Scientist: The target is a putative neutral zinc metallopeptidase from Anaerococcus tetradius.

Target sequence: MQLLQRWRSDFTLAYVLAHEVGHHVQNQLGIIKQTSELRKKLSVTDYNRVSVAKELQADYFAGLFAYYLKEKGYLEAGDIEEAMNVASTIGDDRIQEMARRNVYVDSFTHGSSEQIKEAFELGFKYHDINHSMKFFDDL

Starting nanobody, numbered sequentially: QVQLQESGGGLVQPGGSLRLSCAASGFTSGILFMRWYRQAPGEEREFVAFISRGGKLKNYADSVKGRFTISRDNGKNTLYLQMNSLKPEDTAVYFCVANSLYSGDSWGQGTQVTVSS

A model of the two together, with the target as the first chain:
């Protein structure tokens, strides 16, 4: 119920789309292939850490896209703050709340709300590919 | 492009130890994982060990667990394989492998390890 309500807001939908565009960038960079090959080699727990890094990099790319949209005049400072608020509501702590009602939290880990917000902020700040690699440096 | 050069192979008695090194150069900033593979004569290449970019995630083939340790020097782009309690079945050419952005896997030329009495 609360997840569907959040997904109906304009900023929630825009964030989800930007995050998914981030995954398309990762695919073009070869990151999706590299991380998926690890599923066969790592324990579930270790692969979840790889998954969190991949997801946080996608959040970084969402911040990168927000930077360029703001630079082109499509976004205002208030929109960036709202996007960060949305980012903070979709962390693993939020997913764990939903899992108490439904155990469909499958293999996908996104990071904590604070990690997601930080990733978005870094993407907005640096807006380049090199700094996006930080999340794999932490592995 | 990433270039990889292994060193440290040689002849050692059973129960002995060797430390392999792999120096990475070129576009190393895109490397997510580094690995060791090995190939005995007439056999297919076999996975040995894996290390993540930050060095915190490691994995080993069952045949080498407890005997081999993978590590890397973040400041020098050098991958290591410490091989202890070596057995004749560890005899192989050992390859360093890195997966680089856009290029896929890069393989070194290999270094021979021979464990014999």
């Amino acid at each position: 119920m609360q997840l569907l309500q959040r997904w109906r807001s304009d900023f929630t939908l825009a964030y989800v789309l930007a995050h998914e565009v981030g995954h398309h960038v990762q695919n073009q960079l070869g990151i999706i292939k590299q991380t998926s090959e690890l599923r066969k080699k790592l324990s579930v727990t270790d692969y979840n850490r790889v998954s969190v890094a991949k997801e946080l990099q996608a959040d970084y790319f969402a911040g990168l896209f927000a930077y360029y949209l703001k630079e082109k005049g499509y976004l205002e400072a208030g929109d960036i703050e709202e996007a960060m608020n949305v980012a903070s509501t979709i962390g693993d702590d939020r997913i764990q709340e939903m899992a108490r009602r439904n155990v469909y939290v499958d293999s996908f880990t996104h990071g904590s709300s604070e990690q997601i917000k930080e990733a978005f902020e870094l993407g907005f700040k640096y807006h380049d590919i090199n700094h996006s690699m930080k999340f794999f440096d932490d592995l | 492009q990433v270039q990889l050069q292994e060193s440290g192979g040689g002849l050692v008695q059973p129960g002995g130890s060797l430390r392999l090194s792999c120096a990475a150069s070129g576009f190393t900033s895109g490397i997510l994982f580094m690995r060791w593979y090995r190939q005995a004569p007439g056999e297919e290449r076999e996975f040995v060990a894996f290390i993540s970019r930050g060095g915190k995630l490691k994995n080993y083939a069952d045949s080498v667990k407890g005997r081999f340790t993978i590590s890397r020097d973040n400041g020098k782009n050098t991958l290591y394989l410490q091989m202890n309690s070596l057995k004749p079945e560890d005899t192989a050419v050992y390859f360093c492998v890195a997966n680089s952005l856009y290029s896929g896997d890069s393989w070194g030329q290999g270094t021979q390890v021979t464990v014999s009495s």

Colleague: All structures and outcomes here are computed predictions about the interface, not measurements.

Scientist: The first candidate mutates the nanobody with G30K and L57F. Gly30 in CDR1 has no steady contact, while Leu57 in CDR2 rests on target Asp46 and Leu139. Does this undermine the starting design?

Colleague: Yes, predicted binding falls sharply. No reliable pose emerges, so contacts can't explain why.

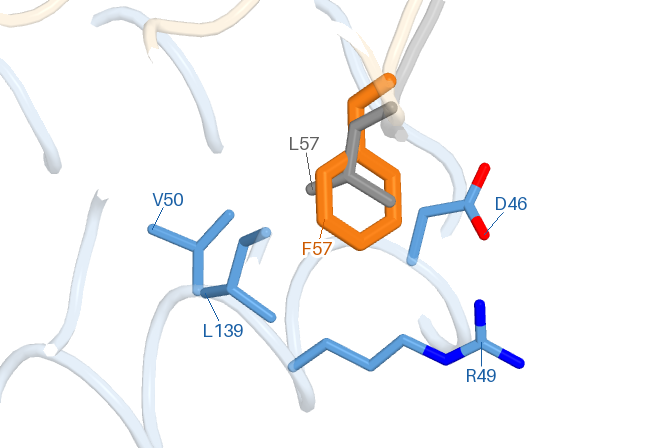
L57F near target Asp46, Arg49, Val50 and Leu139, with the old side chain gray, the new orange and the target blue. In every panel, a dashed line is a polar contact in that particular model; the text goes by what most predictions agree on, which may be fewer bonds.

Scientist: Phe33 in CDR1 touches target Gln34 and Leu38, and Asn59 in CDR2 hydrogen-bonds to target Lys41's backbone. What's the likely effect of F33H with N59Q?

Colleague: Likely a loss in binding. The pose is uncertain, though polar histidine may suit that leucine less well.

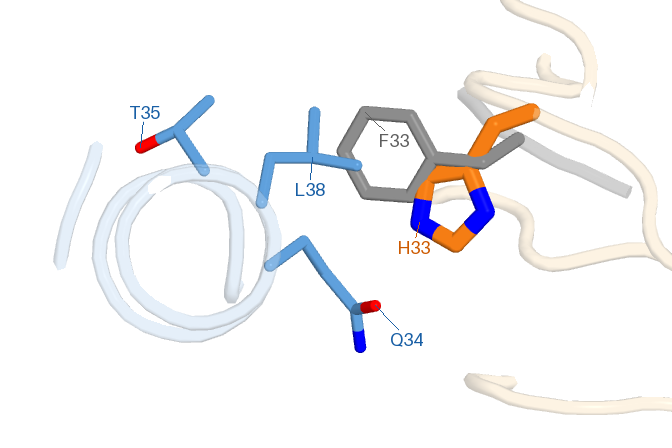
F33H near target Gln34, Thr35 and Leu38.

Scientist: Gly54 shares a backbone hydrogen bond with target Leu139, and Leu101 in CDR3 contacts target Leu29 and Ile31. Tell me whether G54K with L101I binds better or worse.

Colleague: Worse, by prediction. Without a dependable pose, I can't separate their effects.

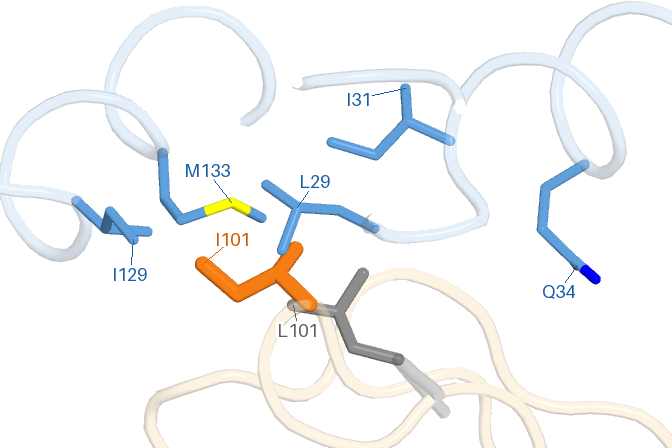
L101I near target Leu29, Ile31 and Met133.

Scientist: Arg53 lies against target Met133, Phe136 and Asp137, forming a salt bridge with the last. Is R53V with L57W, replacing the leucine on target Asp46 and Leu139, an improvement?

Colleague: No, it's a large predicted step backward. The placement is unresolved, but valine cannot form that salt bridge.

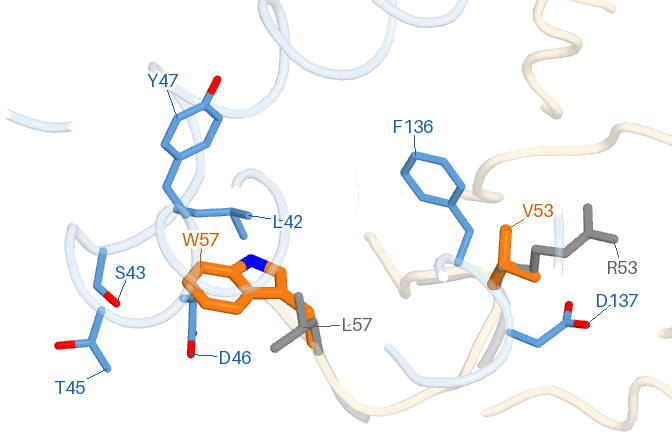
L57W and R53V, overlaid on the earlier pose, near target Asp46, Phe136 and Asp137.

Scientist: Do R53F and L57F, replacing those same contacts, undermine the running best?

Colleague: Yes, heavily, the prediction says, again without a trustworthy pose. Losing the positive charge beside target Asp137 may contribute.

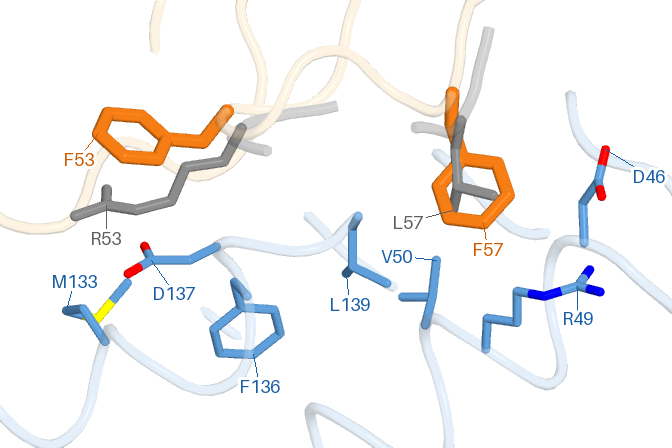
L57F and R53F near target Asp46, Asp137 and Leu139.

Scientist: What's the likely effect of G30E, at the uninvolved glycine, with Y102F, where CDR3's tyrosine touches target Leu29?

Colleague: Likely a loss. The pose is too uncertain to implicate either the added charge or the missing hydroxyl.

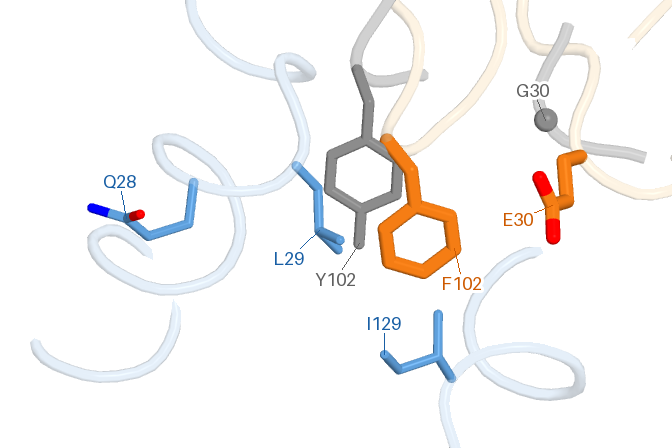
Y102F and G30E near target Gln28, Leu29 and Ile129.

Scientist: Gly55 bonds backbone to backbone with target Leu139, which Leu57 also touches. Tell me how G55S with L57F compares.

Colleague: Predicted binding is worse, with no settled pose to explain it.

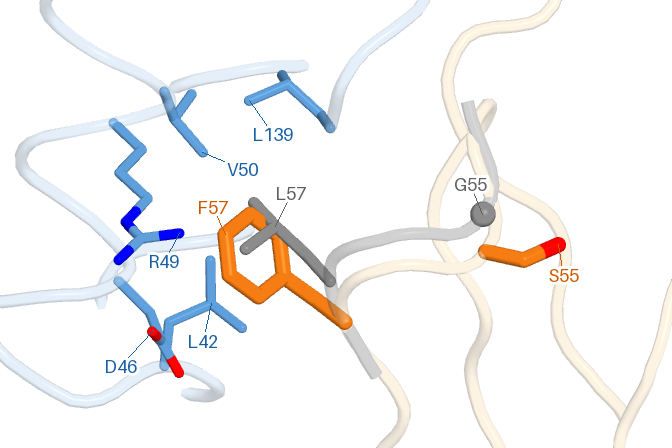
L57F and G55S near target Leu42, Asp46 and Leu139.

Scientist: Is L57Y with L101I an improvement? Those leucines contact target Asp46 and Leu139, and Leu29 and Ile31, respectively.

Colleague: No, a predicted step backward, also lacking a reliable pose. Every aromatic at 57 so far accompanies a loss, suggesting rings fit poorly, though none comes alone.

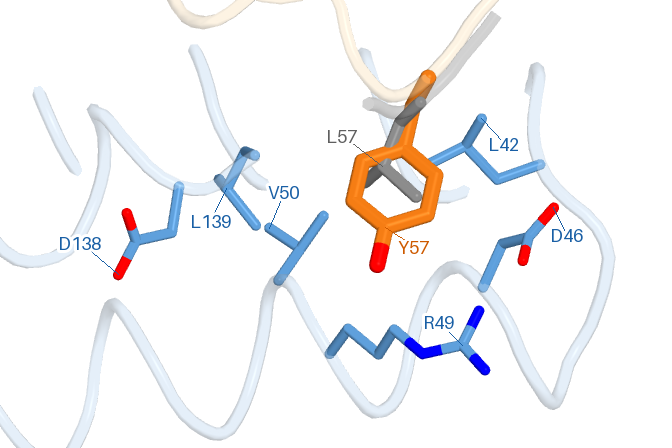
L57Y near target Asp46, Arg49 and Leu139.

Scientist: Ser52 touches target Leu139 and hydrogen-bonds to its backbone, while Ser100 grazes target Gln34. Do S52M and S100D undermine the running best?

Colleague: No, they bring a large predicted gain, and both carry forward. Met52 gives up the hydrogen bond but contacts target Leu38 as well as Leu139. Asp100 has no steady partner, and Arg53 loses its packing against target Asp137. Methionine plausibly fills a hydrophobic gap, although neither mutation is isolated.

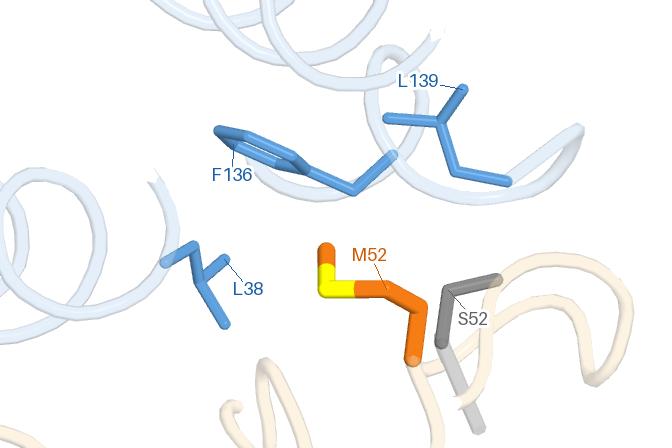
S52M near target Leu38, Phe136 and Leu139.

Scientist: The binder's Ile31 brushes target Met133. Lys56 lies against target Leu139 and shares a backbone hydrogen bond with it. What's the likely effect of I31L with K56G?

Colleague: Likely a loss. Leu31 finds no steady contact, and Gly56 keeps only the backbone bond. Lysine's long carbon chain may provide useful packing.

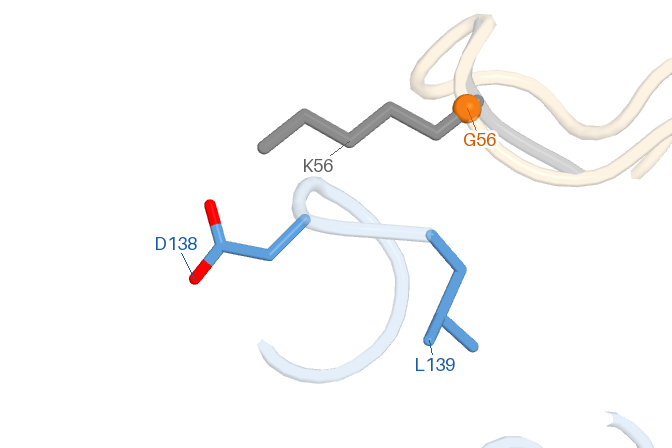
K56G near target Asp138 and Leu139.

Scientist: Tell me how I31L fares with N59S instead, replacing the asparagine bonded to target Lys41's backbone.

Colleague: Predicted binding looks about equal, so the running best stays. Ser59 keeps that bond and nestles against the lysine. Leu101 gains target Met133, while Gly54 loses its bond to target Leu139. I31L seems tolerable, which points toward K56G for the previous loss.

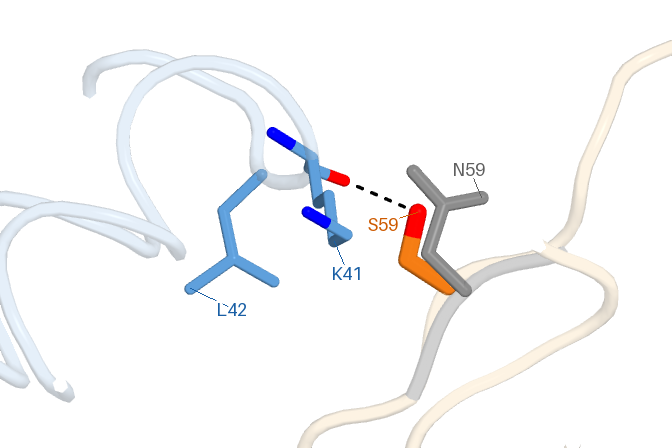
N59S near target Lys41 and Leu42.

Scientist: In CDR1, Leu32 now rests on target Phe136, and Arg35 has no steady partner. Is L32G with R35K an improvement?

Colleague: No, it's a predicted step backward. Lys35 forms a salt bridge with target Glu37, but Gly32 loses contact, and Gly54 and Gly55 lose their backbone bonds to target Leu139. The bridge apparently cannot make up for this.

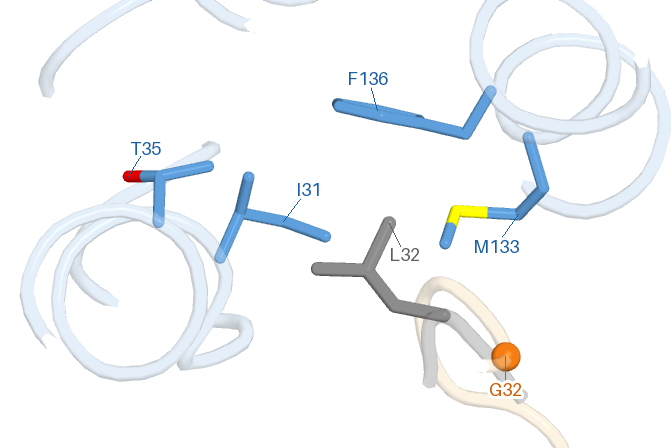
L32G near target Ile31, Met133 and Phe136.

Scientist: Phe33 touches target Gln34 and Leu38, while Tyr102 now lacks steady contact. Do F33Y and Y102G undermine the running best?

Colleague: No, they're predicted to build on it, and both are kept. Tyr33 retains the packing and adds a hydrogen bond to target Glu37. Gly102 bonds backbone to backbone with target Leu29, perhaps because glycine lets the loop approach closely. Either could account for the gain.

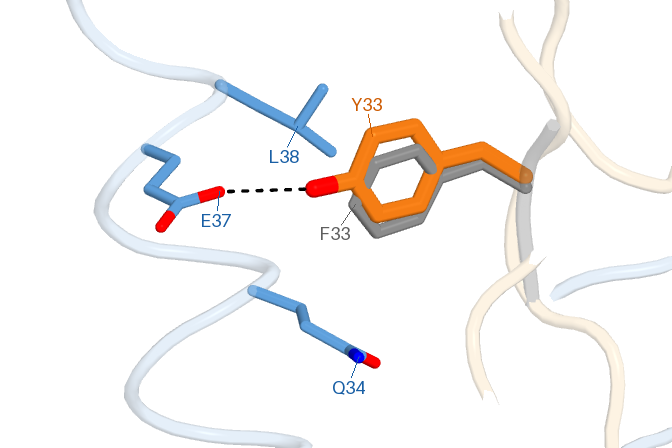
F33Y near target Gln34, Glu37 and Leu38.

Scientist: Asn59 bonds to target Lys41's backbone, and Asn99 in CDR3 touches and hydrogen-bonds to target Gln34. What's the likely effect of N59G with N99Q?

Colleague: Likely a gain, and both carry forward. Gly59 has no steady contact, Gln99 keeps only the packing, and Ser29 loses a hydrogen bond to target Asn130. However, Arg35 gains a salt bridge with target Glu37, which may outweigh the lost bonds.

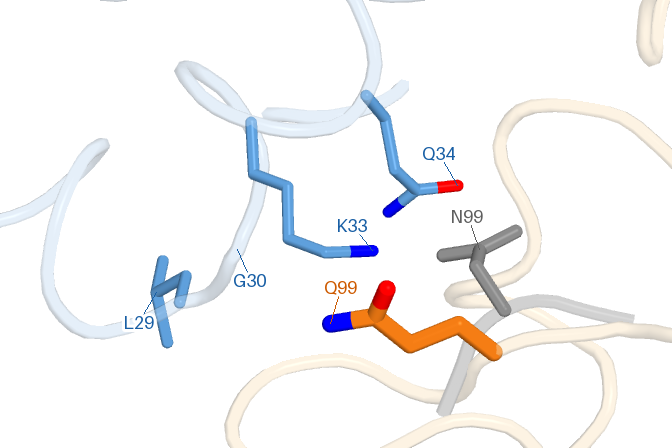
N99Q near target Leu29, Lys33 and Gln34.

Scientist: Leu101 covers target Leu29, Ile31 and Met133, and Gly102 bonds to that leucine's backbone. Tell me whether L101V with G102Q binds better or worse.

Colleague: Worse, as modelled. Val101 reaches only target Leu29, Gln102 loses the bond, and Lys56 stops packing against target Leu139. The backbones of Gly30 and Leu32 gain bonds to target Gln34, but probably can't offset CDR3's reduced contact.

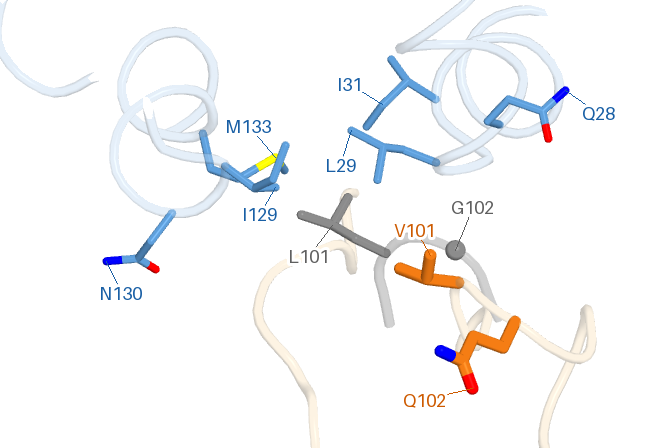
L101V and G102Q near target Leu29, Ile31 and Met133.

Scientist: Leu32 now contacts target Gln34, Met133 and Phe136, while Leu57 still meets target Asp46 and Leu139. Is L32V with L57G an improvement?

Colleague: No, it's predicted to be on par, so neither is kept. Val32 touches target Ile31, Gln34 and Phe136, while Gly57 only skims target Leu139. Framework Phe47 and Leu101 also lose packing. New hydrogen bonds may compensate: the backbones of binder residues 30, 32 and 33 reach target Gln34, and Ser29 regains target Asn130.

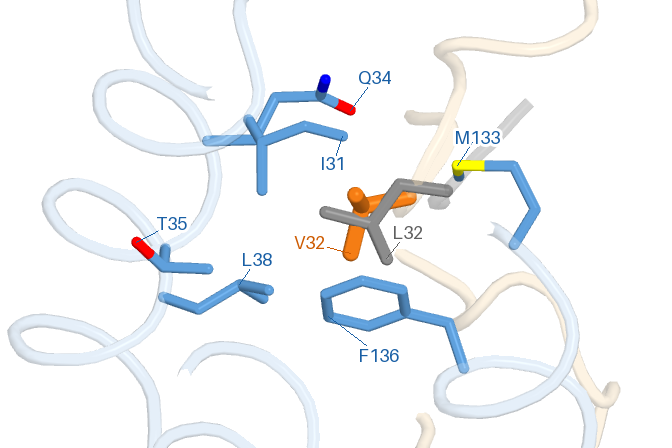
L32V near target Ile31, Gln34 and Phe136.

Scientist: Gly59 has no steady contact, and Asp100 grazes target Leu29. Do G59N and D100V undermine the running best?

Colleague: Yes, predicted binding drops. Asn59 touches target Lys41 and regains the bond to its backbone, and Val100 brushes target Gln34, but Arg35 loses its salt bridge. That again suggests the bridge matters, though D100V could contribute separately.

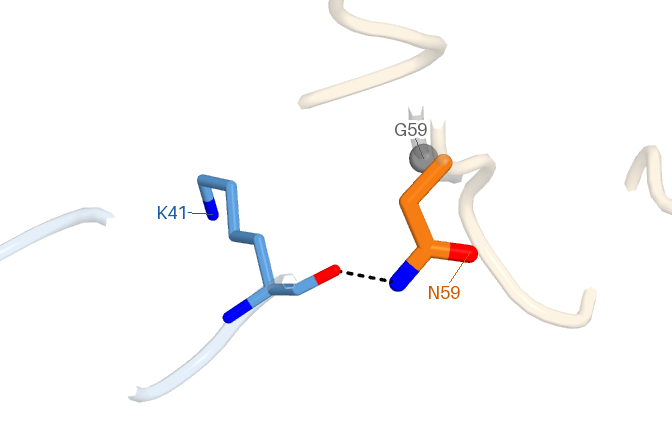
G59N near target Lys41.

Scientist: Which design comes out best overall?

Colleague: The one carrying F33Y, S52M, N59G, N99Q, S100D and Y102G. It is predicted to bind far better than the start, with a confidently modelled interface.

Final sequence: QVQLQESGGGLVQPGGSLRLSCAASGFTSGILYMRWYRQAPGEEREFVAFIMRGGKLKGYADSVKGRFTISRDNGKNTLYLQMNSLKPEDTAVYFCVAQDLGSGDSWGQGTQVTVSS

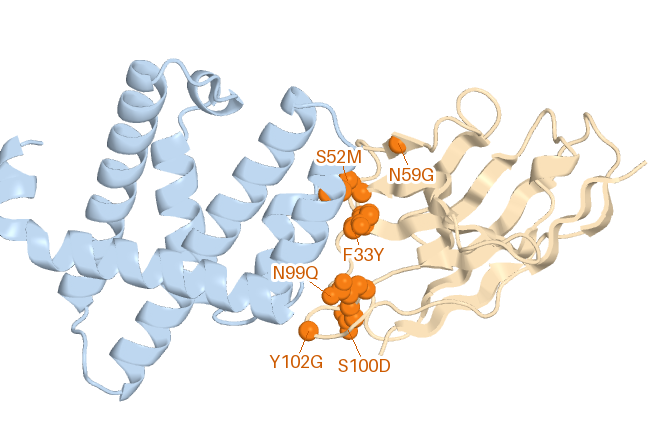
The final complex, with the target pale blue, the binder pale orange and the mutated side chains as orange spheres.

Scientist: What does this target want from a binder?

Colleague: The predictions favor hydrophobic coverage with a few polar anchors. Met52 spans target Leu38 and Leu139, supported by Phe50, Lys56 and Leu57. Leucine or valine at 32 meets target Phe136, and Leu101 covers target Leu29, Ile31 and Met133. Arg53 pairs with target Asp137, Tyr33 and Arg35 engage target Glu37, and Gln99 rests on target Gln34. Glycine appears to suit 59 and 102.

They disfavor aromatics at 57, replacing Arg53, glycine at 32 or 56, and isoleucine or valine at 101. All these mutations come in pairs, so each individual preference remains an inference.